The target is the ethanolamine utilization protein EutQ from Pseudomonadota.

Target sequence: MTTEKTLPRVMRFGDLAFQPREEKPEMAQLAEIVGEQDGTPLSAGYARLSNARIEWTVLYDEVVTVMEGSIKIHTPQGVLQAGPLDCIWLPAGTPLIYEAESALIHYCLHPSNWASARTAA

Starting antibody Fv, with heavy (HC) and light (LC) chains each numbered sequentially: VH: EVQLVQSGAEVKKPGASVKVSCKASGYTFTLHNMHWVRQAPGQGLEWIGGINPLKGITKYRRKFQGRVTMTADTSTSTVYMELSSLRSEDTAVYYCTRVFIDAGSVAFKYWGQGTLVTVSS VL: DVQVTQSPSSLSASVGDRVTITCRSSQSLDDDDYFNGLSWYLHKPGKAPQLLIYGASNRASGVPDRFSGSGSGTDFTLTISSLQPEDFATYYCLQLGDSDGTFGQGTKVEIK

Here is the predicted structure of the unmutated complex.
Amino acid sequence: MTTEKTLPRVMRFGDLAFQPREEKPEMAQLAEIVGEQDGTPLSAGYARLSNARIEWTVLYDEVVTVMEGSIKIHTPQGVLQAGPLDCIWLPAGTPLIYEAESALIHYCLHPSNWASARTAA
Amino acid sequence: EVQLVQSGAEVKKPGASVKVSCKASGYTFTLHNMHWVRQAPGQGLEWIGGINPLKGITKYRRKFQGRVTMTADTSTSTVYMELSSLRSEDTAVYYCTRVFIDAGSVAFKYWGQGTLVTVSS
Amino acid sequence: DVQVTQSPSSLSASVGDRVTITCRSSQSLDDDDYFNGLSWYLHKPGKAPQLLIYGASNRASGVPDRFSGSGSGTDFTLTISSLQPEDFATYYCLQLGDSDGTFGQGTKVEIK
């Protein structure tokens, strides 16, 4: 059954509820703007990184925009470095390490159901 | 903090049904799949099935197919597991557990406290 | 259905010993979509299972360094490098795939 799309709205940054990351919660806080609950294949949100070194494998196609600070992303092909207004392209299947002393990033990714489509459907 | 709180112990007769609840808090309920695992006395852990709470899509281990029904109520952030046609061998502690994804891997990190279901004449 | 076989079914060891538990899957767990990994759990009577290792080798937050996992394909190992009194428990591996999960039969570790 397909979830009906929510209506257009403004998501004000000051109203976003940042939640700590489940692993290494001292290193990252996340606030989703839109995602699977909105009936869209797109997910977007913010992450605030603090003295972070976080291993991950992207299970989606992702663009990361740096809003504040700077970030290093370690990949098998090398280190990607980015500062404010820079964008980083991360194709699905990329194993990586996020590294940042202080950064605010905006992410946009597809598909929004990358987690929920596994293990039970 | 992620918490899963289950309903209390049940005593049932053979042939009856039982419905165990699992109330979730500390995360966005619809974005993470929920599973059920049981342990009968003197036995190991046994996976029963899982549910996608956003779409209501379920998957059950074959031996439970036709006897188990999992549902989710997004308004109360609660998952239910109903097991019918109970037999004495269904006596077990039943756990809800939430899917956890990190570093490209899946596991069960968060568990309810367990619900003892006793089936006796 | 994926079959998962654990060995040994039980063992006795002393504090300080190195303990090794193995888990074998009937199907390879090396998958290009990165969701097909093996996880390890500790379970004590009266408590919920506790995640130790996910993705074959990643230690969960708060798990002591003496626990490590290794393996790929069909063969996986949990190692406790120096057994402690609190480590007496039953240990389970789990194969958790796209749509189902299978636990091993369990390994009871008894401390002398």

All structures and binding effects described here are predictions, and none has been measured.

The first step combines HC Lys109→Tyr and LC Phe35→Trp. The lysine forms a salt bridge with target Glu23, and the phenylalanine rests against target Leu59 and Arg118. Relative to the start, predicted affinity is lowered, so the start remains the working design. The variant cannot be placed reliably on the target. Losing the charge or enlarging the ring could each be responsible.

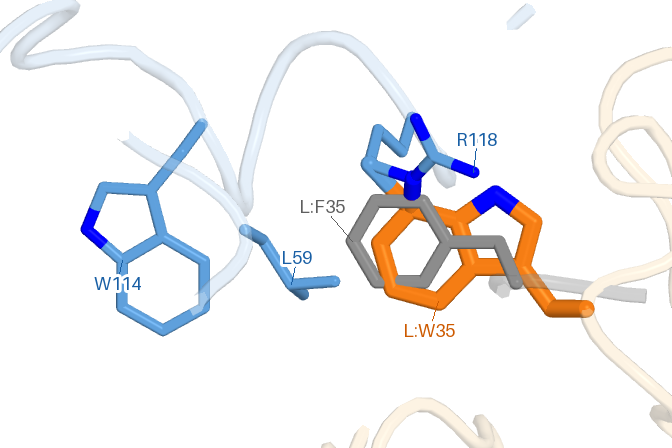
LC Phe35→Trp, with the old side chain in gray, the new one in orange, and target Leu59, Trp114 and Arg118 in blue. Only one of the repeated predictions is pictured each time, with dashes for its possible hydrogen bonds; the text goes by what most predictions agree on, which may be fewer bonds.

HC Val99→Gly removes a CDR-H3 side chain that sits against target Thr119. In predicted binding, the advantage goes to the working design. No trustworthy pose emerges, but glycine plausibly gives up packing and loosens the base of the loop.

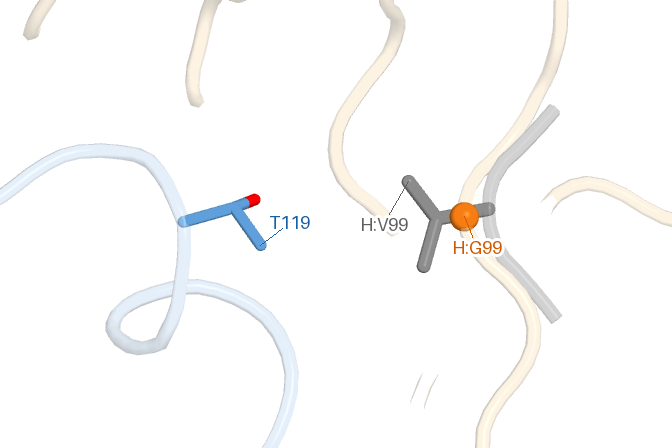
HC Val99→Gly beside target Thr119.

HC Leu31→Lys replaces a CDR-H1 leucine that only grazes target Glu32, Glu36, Gln37, Ala115 and Ser116. The change is a predicted gain for binding and is carried forward. The lysine makes a salt bridge with target Glu32 and a hydrogen bond to Gln37, so a long, positive side chain seems to suit this acidic, polar patch better than a hydrocarbon. Elsewhere, HC Lys55 picks up a salt bridge with target Glu36, while LC Ser61 loses its backbone hydrogen bond to target Glu23.

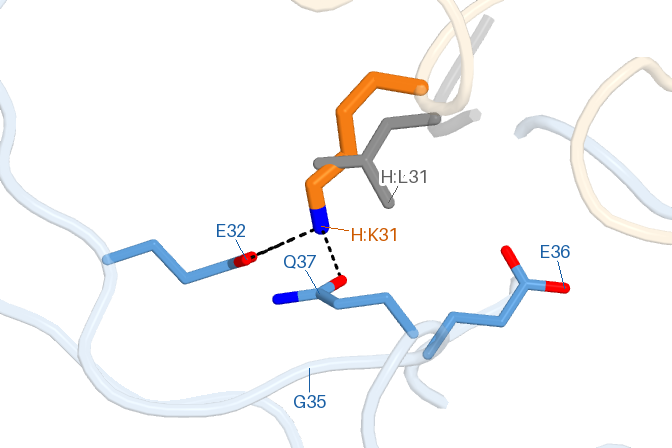
HC Leu31→Lys with target Glu32, Glu36 and Gln37.

Next come HC Asn33→Val and HC Lys55→Leu. The asparagine lies against target Ser116 and hydrogen-bonds to its backbone, while the lysine pairs with target Glu36. Checked in silico, this looks like a downgrade, and neither change is kept. The valine touches target Ser116 and Thr119 but cannot make the hydrogen bond, and the leucine merely brushes Glu36 and the target's N-terminus. Both changes remove polar interactions, and either could account for the cost.

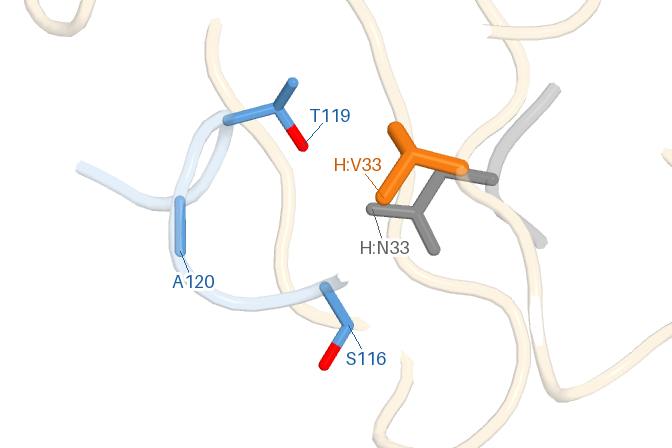
HC Asn33→Val with target Ser116, Thr119 and Ala120.

HC Val99→Tyr is paired with HC Tyr110→Phe. The valine contacts target Thr119, and the original tyrosine only skims target Glu22 and Glu23. Against the target, this variant is predicted to perform worse than the working design. HC Tyr99 leans on target Arg118 instead, HC Phe110 meets target Glu22, and HC Asp102 comes close to the like charge of target Glu23. A bulky ring may displace CDR-H3, though the two changes are not separated here.

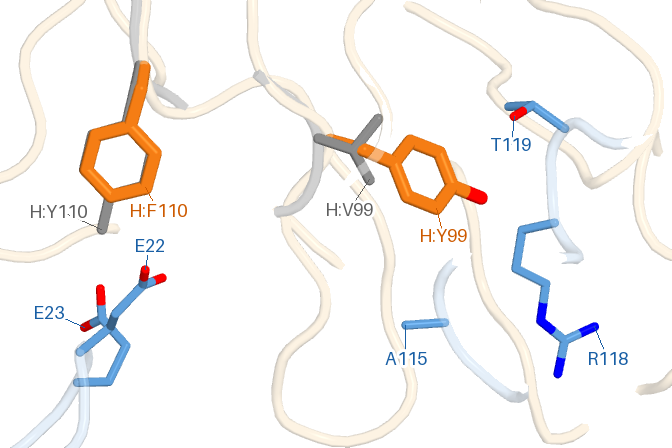
HC Val99→Tyr and HC Tyr110→Phe with target Glu22, Glu23, Arg118 and Thr119.

HC Arg98→Asn and HC Asp102→Gln neutralize two CDR-H3 charges. The arginine bridges to target Glu22, while the aspartate bridges to target Arg21 and touches Trp56. The predicted call is sharply reduced binding, and the working design stands. There is no dependable structure to inspect, but neither amide can form a salt bridge, which suggests that at least one of these charge pairs matters a great deal.

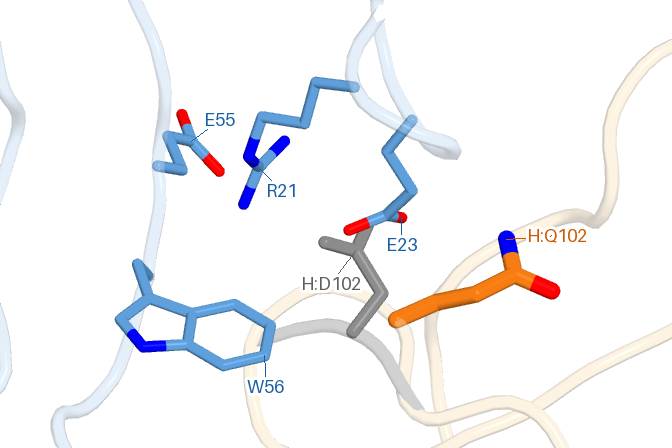
HC Asp102→Gln with target Arg21, Glu23 and Trp56.

Consider HC Arg98→Lys with LC Phe35→Leu. In the working design, the arginine pairs with target Glu22 and the phenylalanine lies against target Arg118 and Thr119. Computed affinity is lowered, so both changes are set aside. The lysine preserves the salt bridge, and the leucine settles against target Leu59. Keeping the charge is evidently not enough in this pairing: the arginine's shape, the broad aromatic ring, or both may be missed.

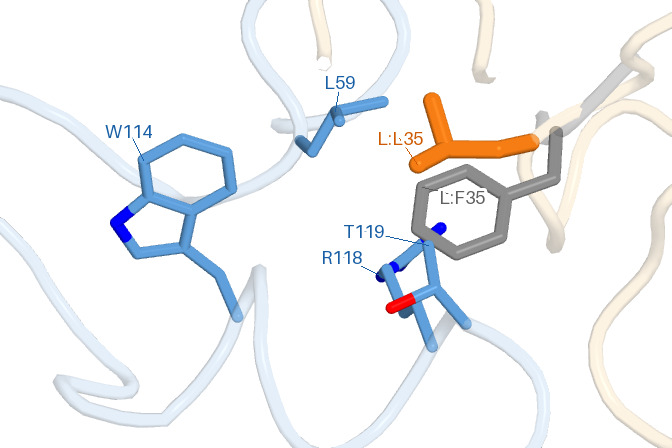
LC Phe35→Leu with target Leu59, Arg118 and Thr119.

The next step joins HC Lys55→Asn to LC Asp32→Ile. The lysine holds a salt bridge with target Glu36, whereas the CDR-L1 aspartate has no lasting target contact. The modelled advantage goes to the variant, which becomes the working design. HC Asn55 scarcely reaches target Thr3 and Glu36, but LC Ile32 makes a backbone hydrogen bond to target Arg118, and HC Ile101 gains packing against target Trp56. The bridge to Glu36 appears dispensable here. Since isoleucine's side chain cannot hydrogen-bond, any benefit from it may come through how the loop sits, but neither change can be credited alone.

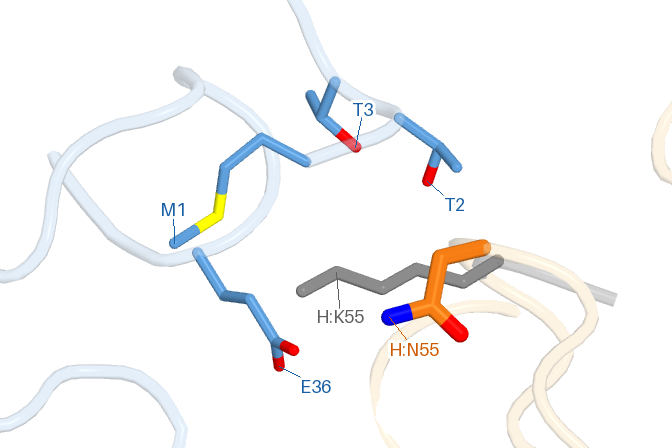
HC Lys55→Asn with target Met1, Thr2, Thr3 and Glu36.

HC Lys31→Thr comes with HC Phe100→Arg. The lysine engages target Glu32 and Gln37, and the phenylalanine rests on target Glu23. Together they are a large predicted loss for binding and are dropped. The pose is too uncertain to read. Threonine cannot replace the salt bridge, and an arginine introduced near target Glu23 does not rescue the variant; removing the ring may add to the cost.

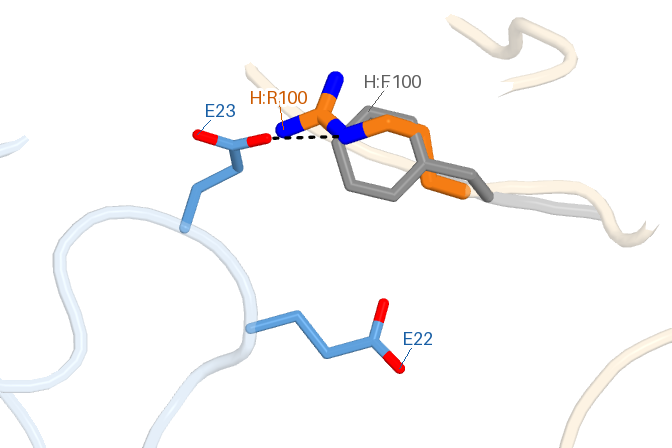
HC Phe100→Arg beside target Glu22 and Glu23.

HC His32→Tyr alters a CDR-H1 residue in only glancing contact with target Glu22. In silico it looks like a downgrade, so histidine stays. The tyrosine makes the same marginal contact, leaving the result unexplained by the interface.

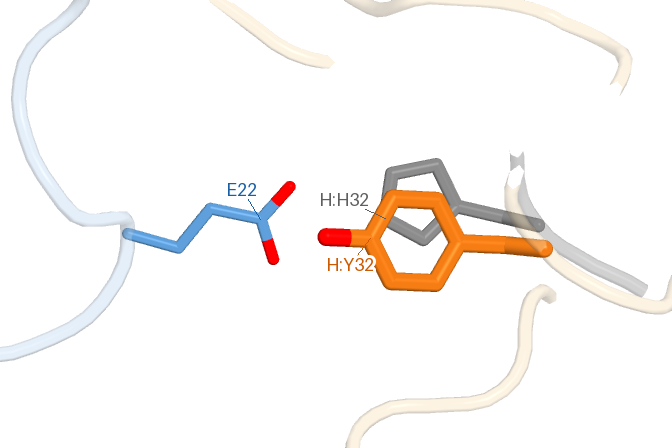
HC His32→Tyr beside target Glu22.

LC Asn58→Tyr and LC Ser99→Thr are tried together. The CDR-L2 asparagine just reaches target Glu55, and the CDR-L3 serine has no steady partner on the target. This variant is predicted to perform better than the working design, and both changes are kept. The tyrosine lies against target Glu55 and hydrogen-bonds to it, while the threonine still makes no stable contact. Tyrosine's longer reach and hydroxyl offer the likelier explanation, although it is not tested alone.

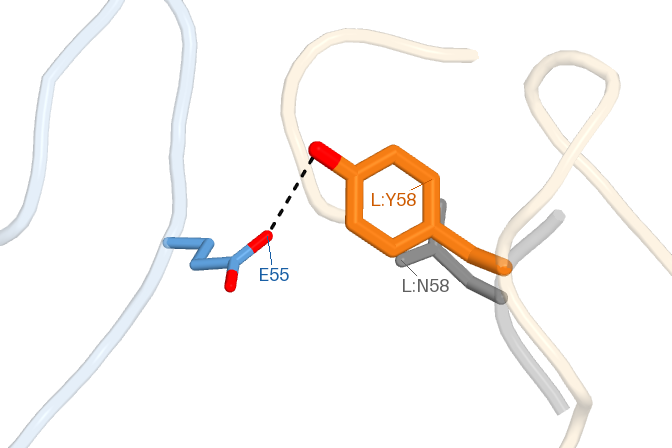
LC Asn58→Tyr beside target Glu55.

HC Leu54→Val shortens a CDR-H2 side chain that covers target Glu36 and Gln37. The prediction is reduced binding, and leucine is retained. Valine contacts target Glu36 but no longer Gln37, and LC Tyr58 also loses its packing against target Glu55. Leucine's extra length probably lets it span both neighboring residues.

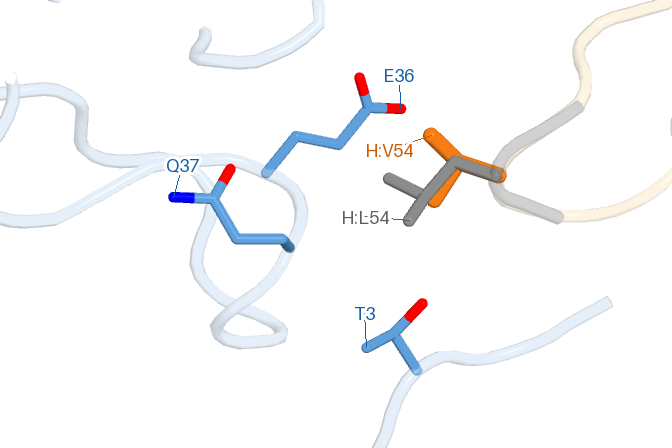
HC Leu54→Val with target Thr3, Glu36 and Gln37.

Now take HC Lys31→His with HC Ile101→Val. The lysine bonds to target Glu32 and Gln37, and the isoleucine nestles against target Trp56, Trp114 and Ala115. Relative to the working design, expected affinity is much lower, and the pair is discarded. Histidine keeps the hydrogen bond to target Gln37 but, being shorter and mostly neutral, loses the salt bridge. Valine keeps both tryptophans but loses target Ala115. Either loss may contribute.

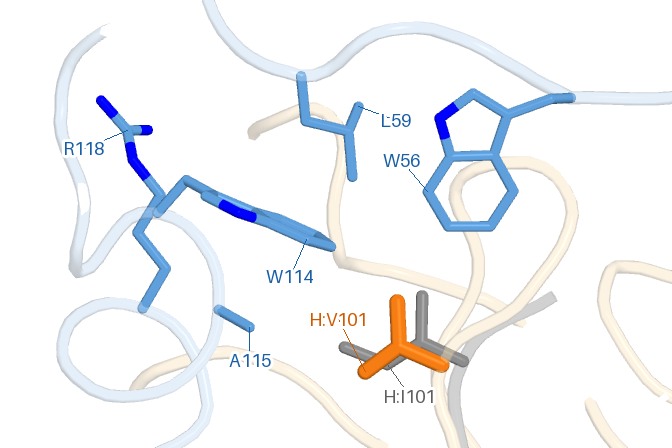
HC Ile101→Val with target Trp56, Trp114 and Ala115.

HC Lys31→Ile changes that same partner of target Glu32 and Gln37 on its own. The predicted advantage lies with the working design, by a wide margin. Isoleucine makes neither polar interaction and only brushes target Ser116. With leucine also ranking below lysine, and the threonine and histidine variants faring poorly, the consistent reading is that this site favors a positive charge able to reach target Glu32.

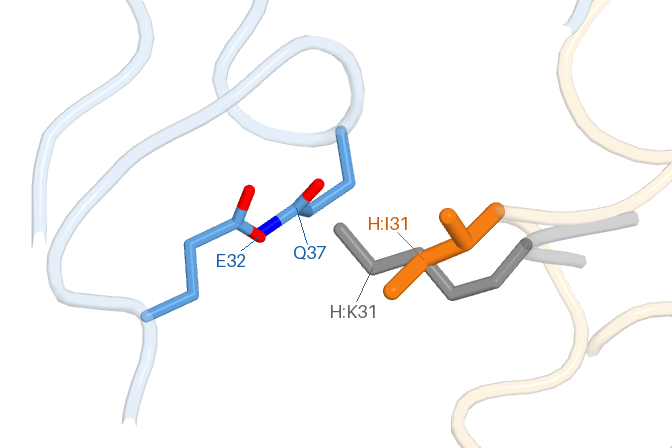
HC Lys31→Ile with target Glu32 and Gln37.

HC Asn52→Tyr is combined with LC Asp100→Ser. The asparagine hydrogen-bonds to target Ser116, and the aspartate lightly touches target Thr119. The pair is a computed loss for binding and is not adopted. The tyrosine contacts target Glu36 and Ser116, with its hydrogen bond going to Glu36, while the serine grazes target Ala121. HC Asn33 shifts its packing from target Ser116 to Thr119, so the ring may disturb the fit around Ser116, though the LC change could also matter.

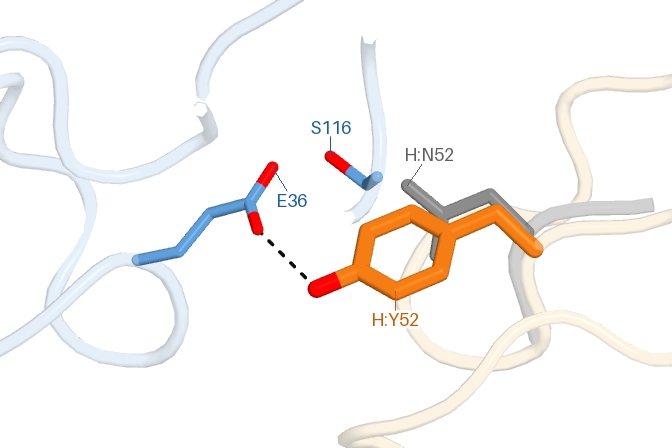
HC Asn52→Tyr with target Glu36 and Ser116.

LC Phe35→Tyr adds a hydroxyl to a ring that now rests on target Leu59. In silico this looks like a wash, and the working design keeps phenylalanine. Tyrosine retains that contact, lies against target Arg118 and hydrogen-bonds to its backbone. The new bond may only repay the cost of taking the hydroxyl out of water.

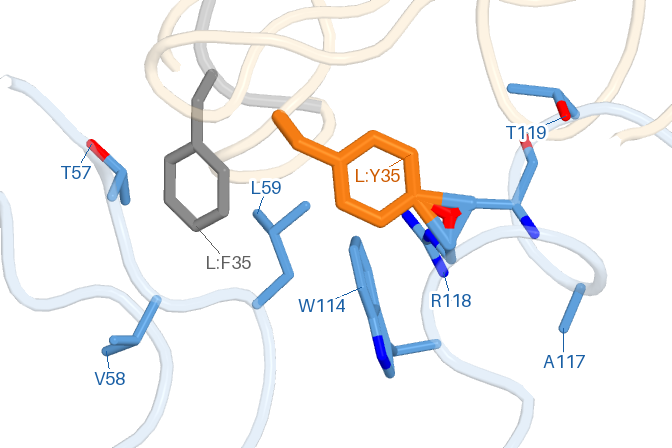
LC Phe35→Tyr with target Leu59, Trp114 and Arg118.

HC Asn33→Tyr and HC Asn52→Val replace two asparagines that both hydrogen-bond to target Ser116. The variant is predicted to perform far worse than the working design and is not kept. Its placement on the target is unresolved, but the result agrees with the earlier changes at these positions: small amides seem to fit around Ser116 better than bulky or nonpolar groups.

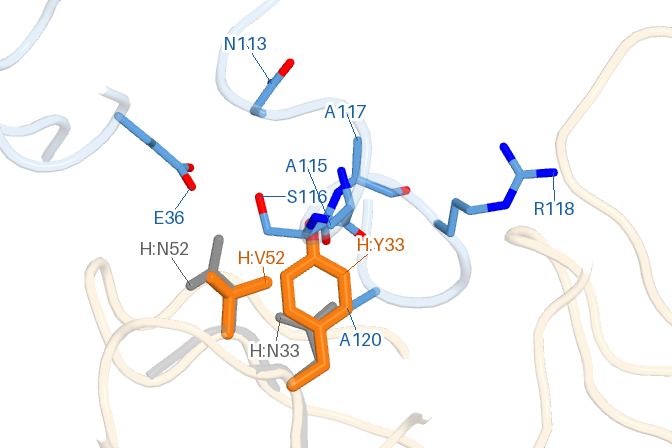
HC Asn33→Tyr and HC Asn52→Val, laid onto the earlier design's pose, with target Glu36, Ser116 and Ala120.

The best design overall carries HC Leu31→Lys, HC Lys55→Asn, LC Asp32→Ile, LC Asn58→Tyr and LC Ser99→Thr. It is predicted to bind far better than the start, and its interface is modelled with moderate confidence.

Its sequence is: VH: EVQLVQSGAEVKKPGASVKVSCKASGYTFTKHNMHWVRQAPGQGLEWIGGINPLNGITKYRRKFQGRVTMTADTSTSTVYMELSSLRSEDTAVYYCTRVFIDAGSVAFKYWGQGTLVTVSS VL: DVQVTQSPSSLSASVGDRVTITCRSSQSLDDIDYFNGLSWYLHKPGKAPQLLIYGASYRASGVPDRFSGSGSGTDFTLTISSLQPEDFATYYCLQLGDTDGTFGQGTKVEIK

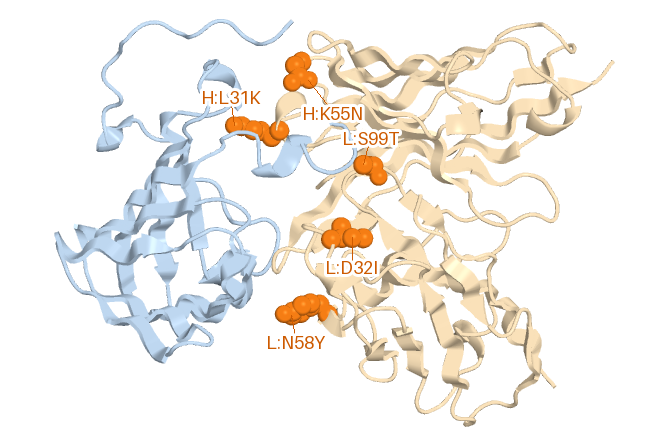
The whole final complex, with the target in pale blue, the binder in pale orange and the side chains that differ from the start as orange spheres.

Against EutQ, the predictions favor well-placed complementary charges. The clearest case is lysine at HC 31, reaching target Glu32 and Gln37. In CDR-H3, HC Arg98, HC Asp102 and HC Lys109 pair with target Glu22, Arg21 and Glu23 respectively, and look worth preserving, although each is changed only alongside another residue. The same caution applies to the small hydrogen-bonding amides of HC Asn33 and HC Asn52 at target Ser116.

Around these polar anchors, the favored side chains are closely sized to their sites: leucine at HC 54 across target Glu36 and Gln37, valine at HC 99, phenylalanine at HC 100 against target Glu23, and isoleucine at HC 101 against target Trp56, Trp114 and Ala115. Phenylalanine or tyrosine serves at LC 35 beside target Leu59, and tyrosine at LC 58 appears to suit target Glu55. The predictions argue against neutralizing the charged anchors, trimming the packing residues or crowding target Ser116, and an added hydrogen bond does not by itself bring better predicted binding.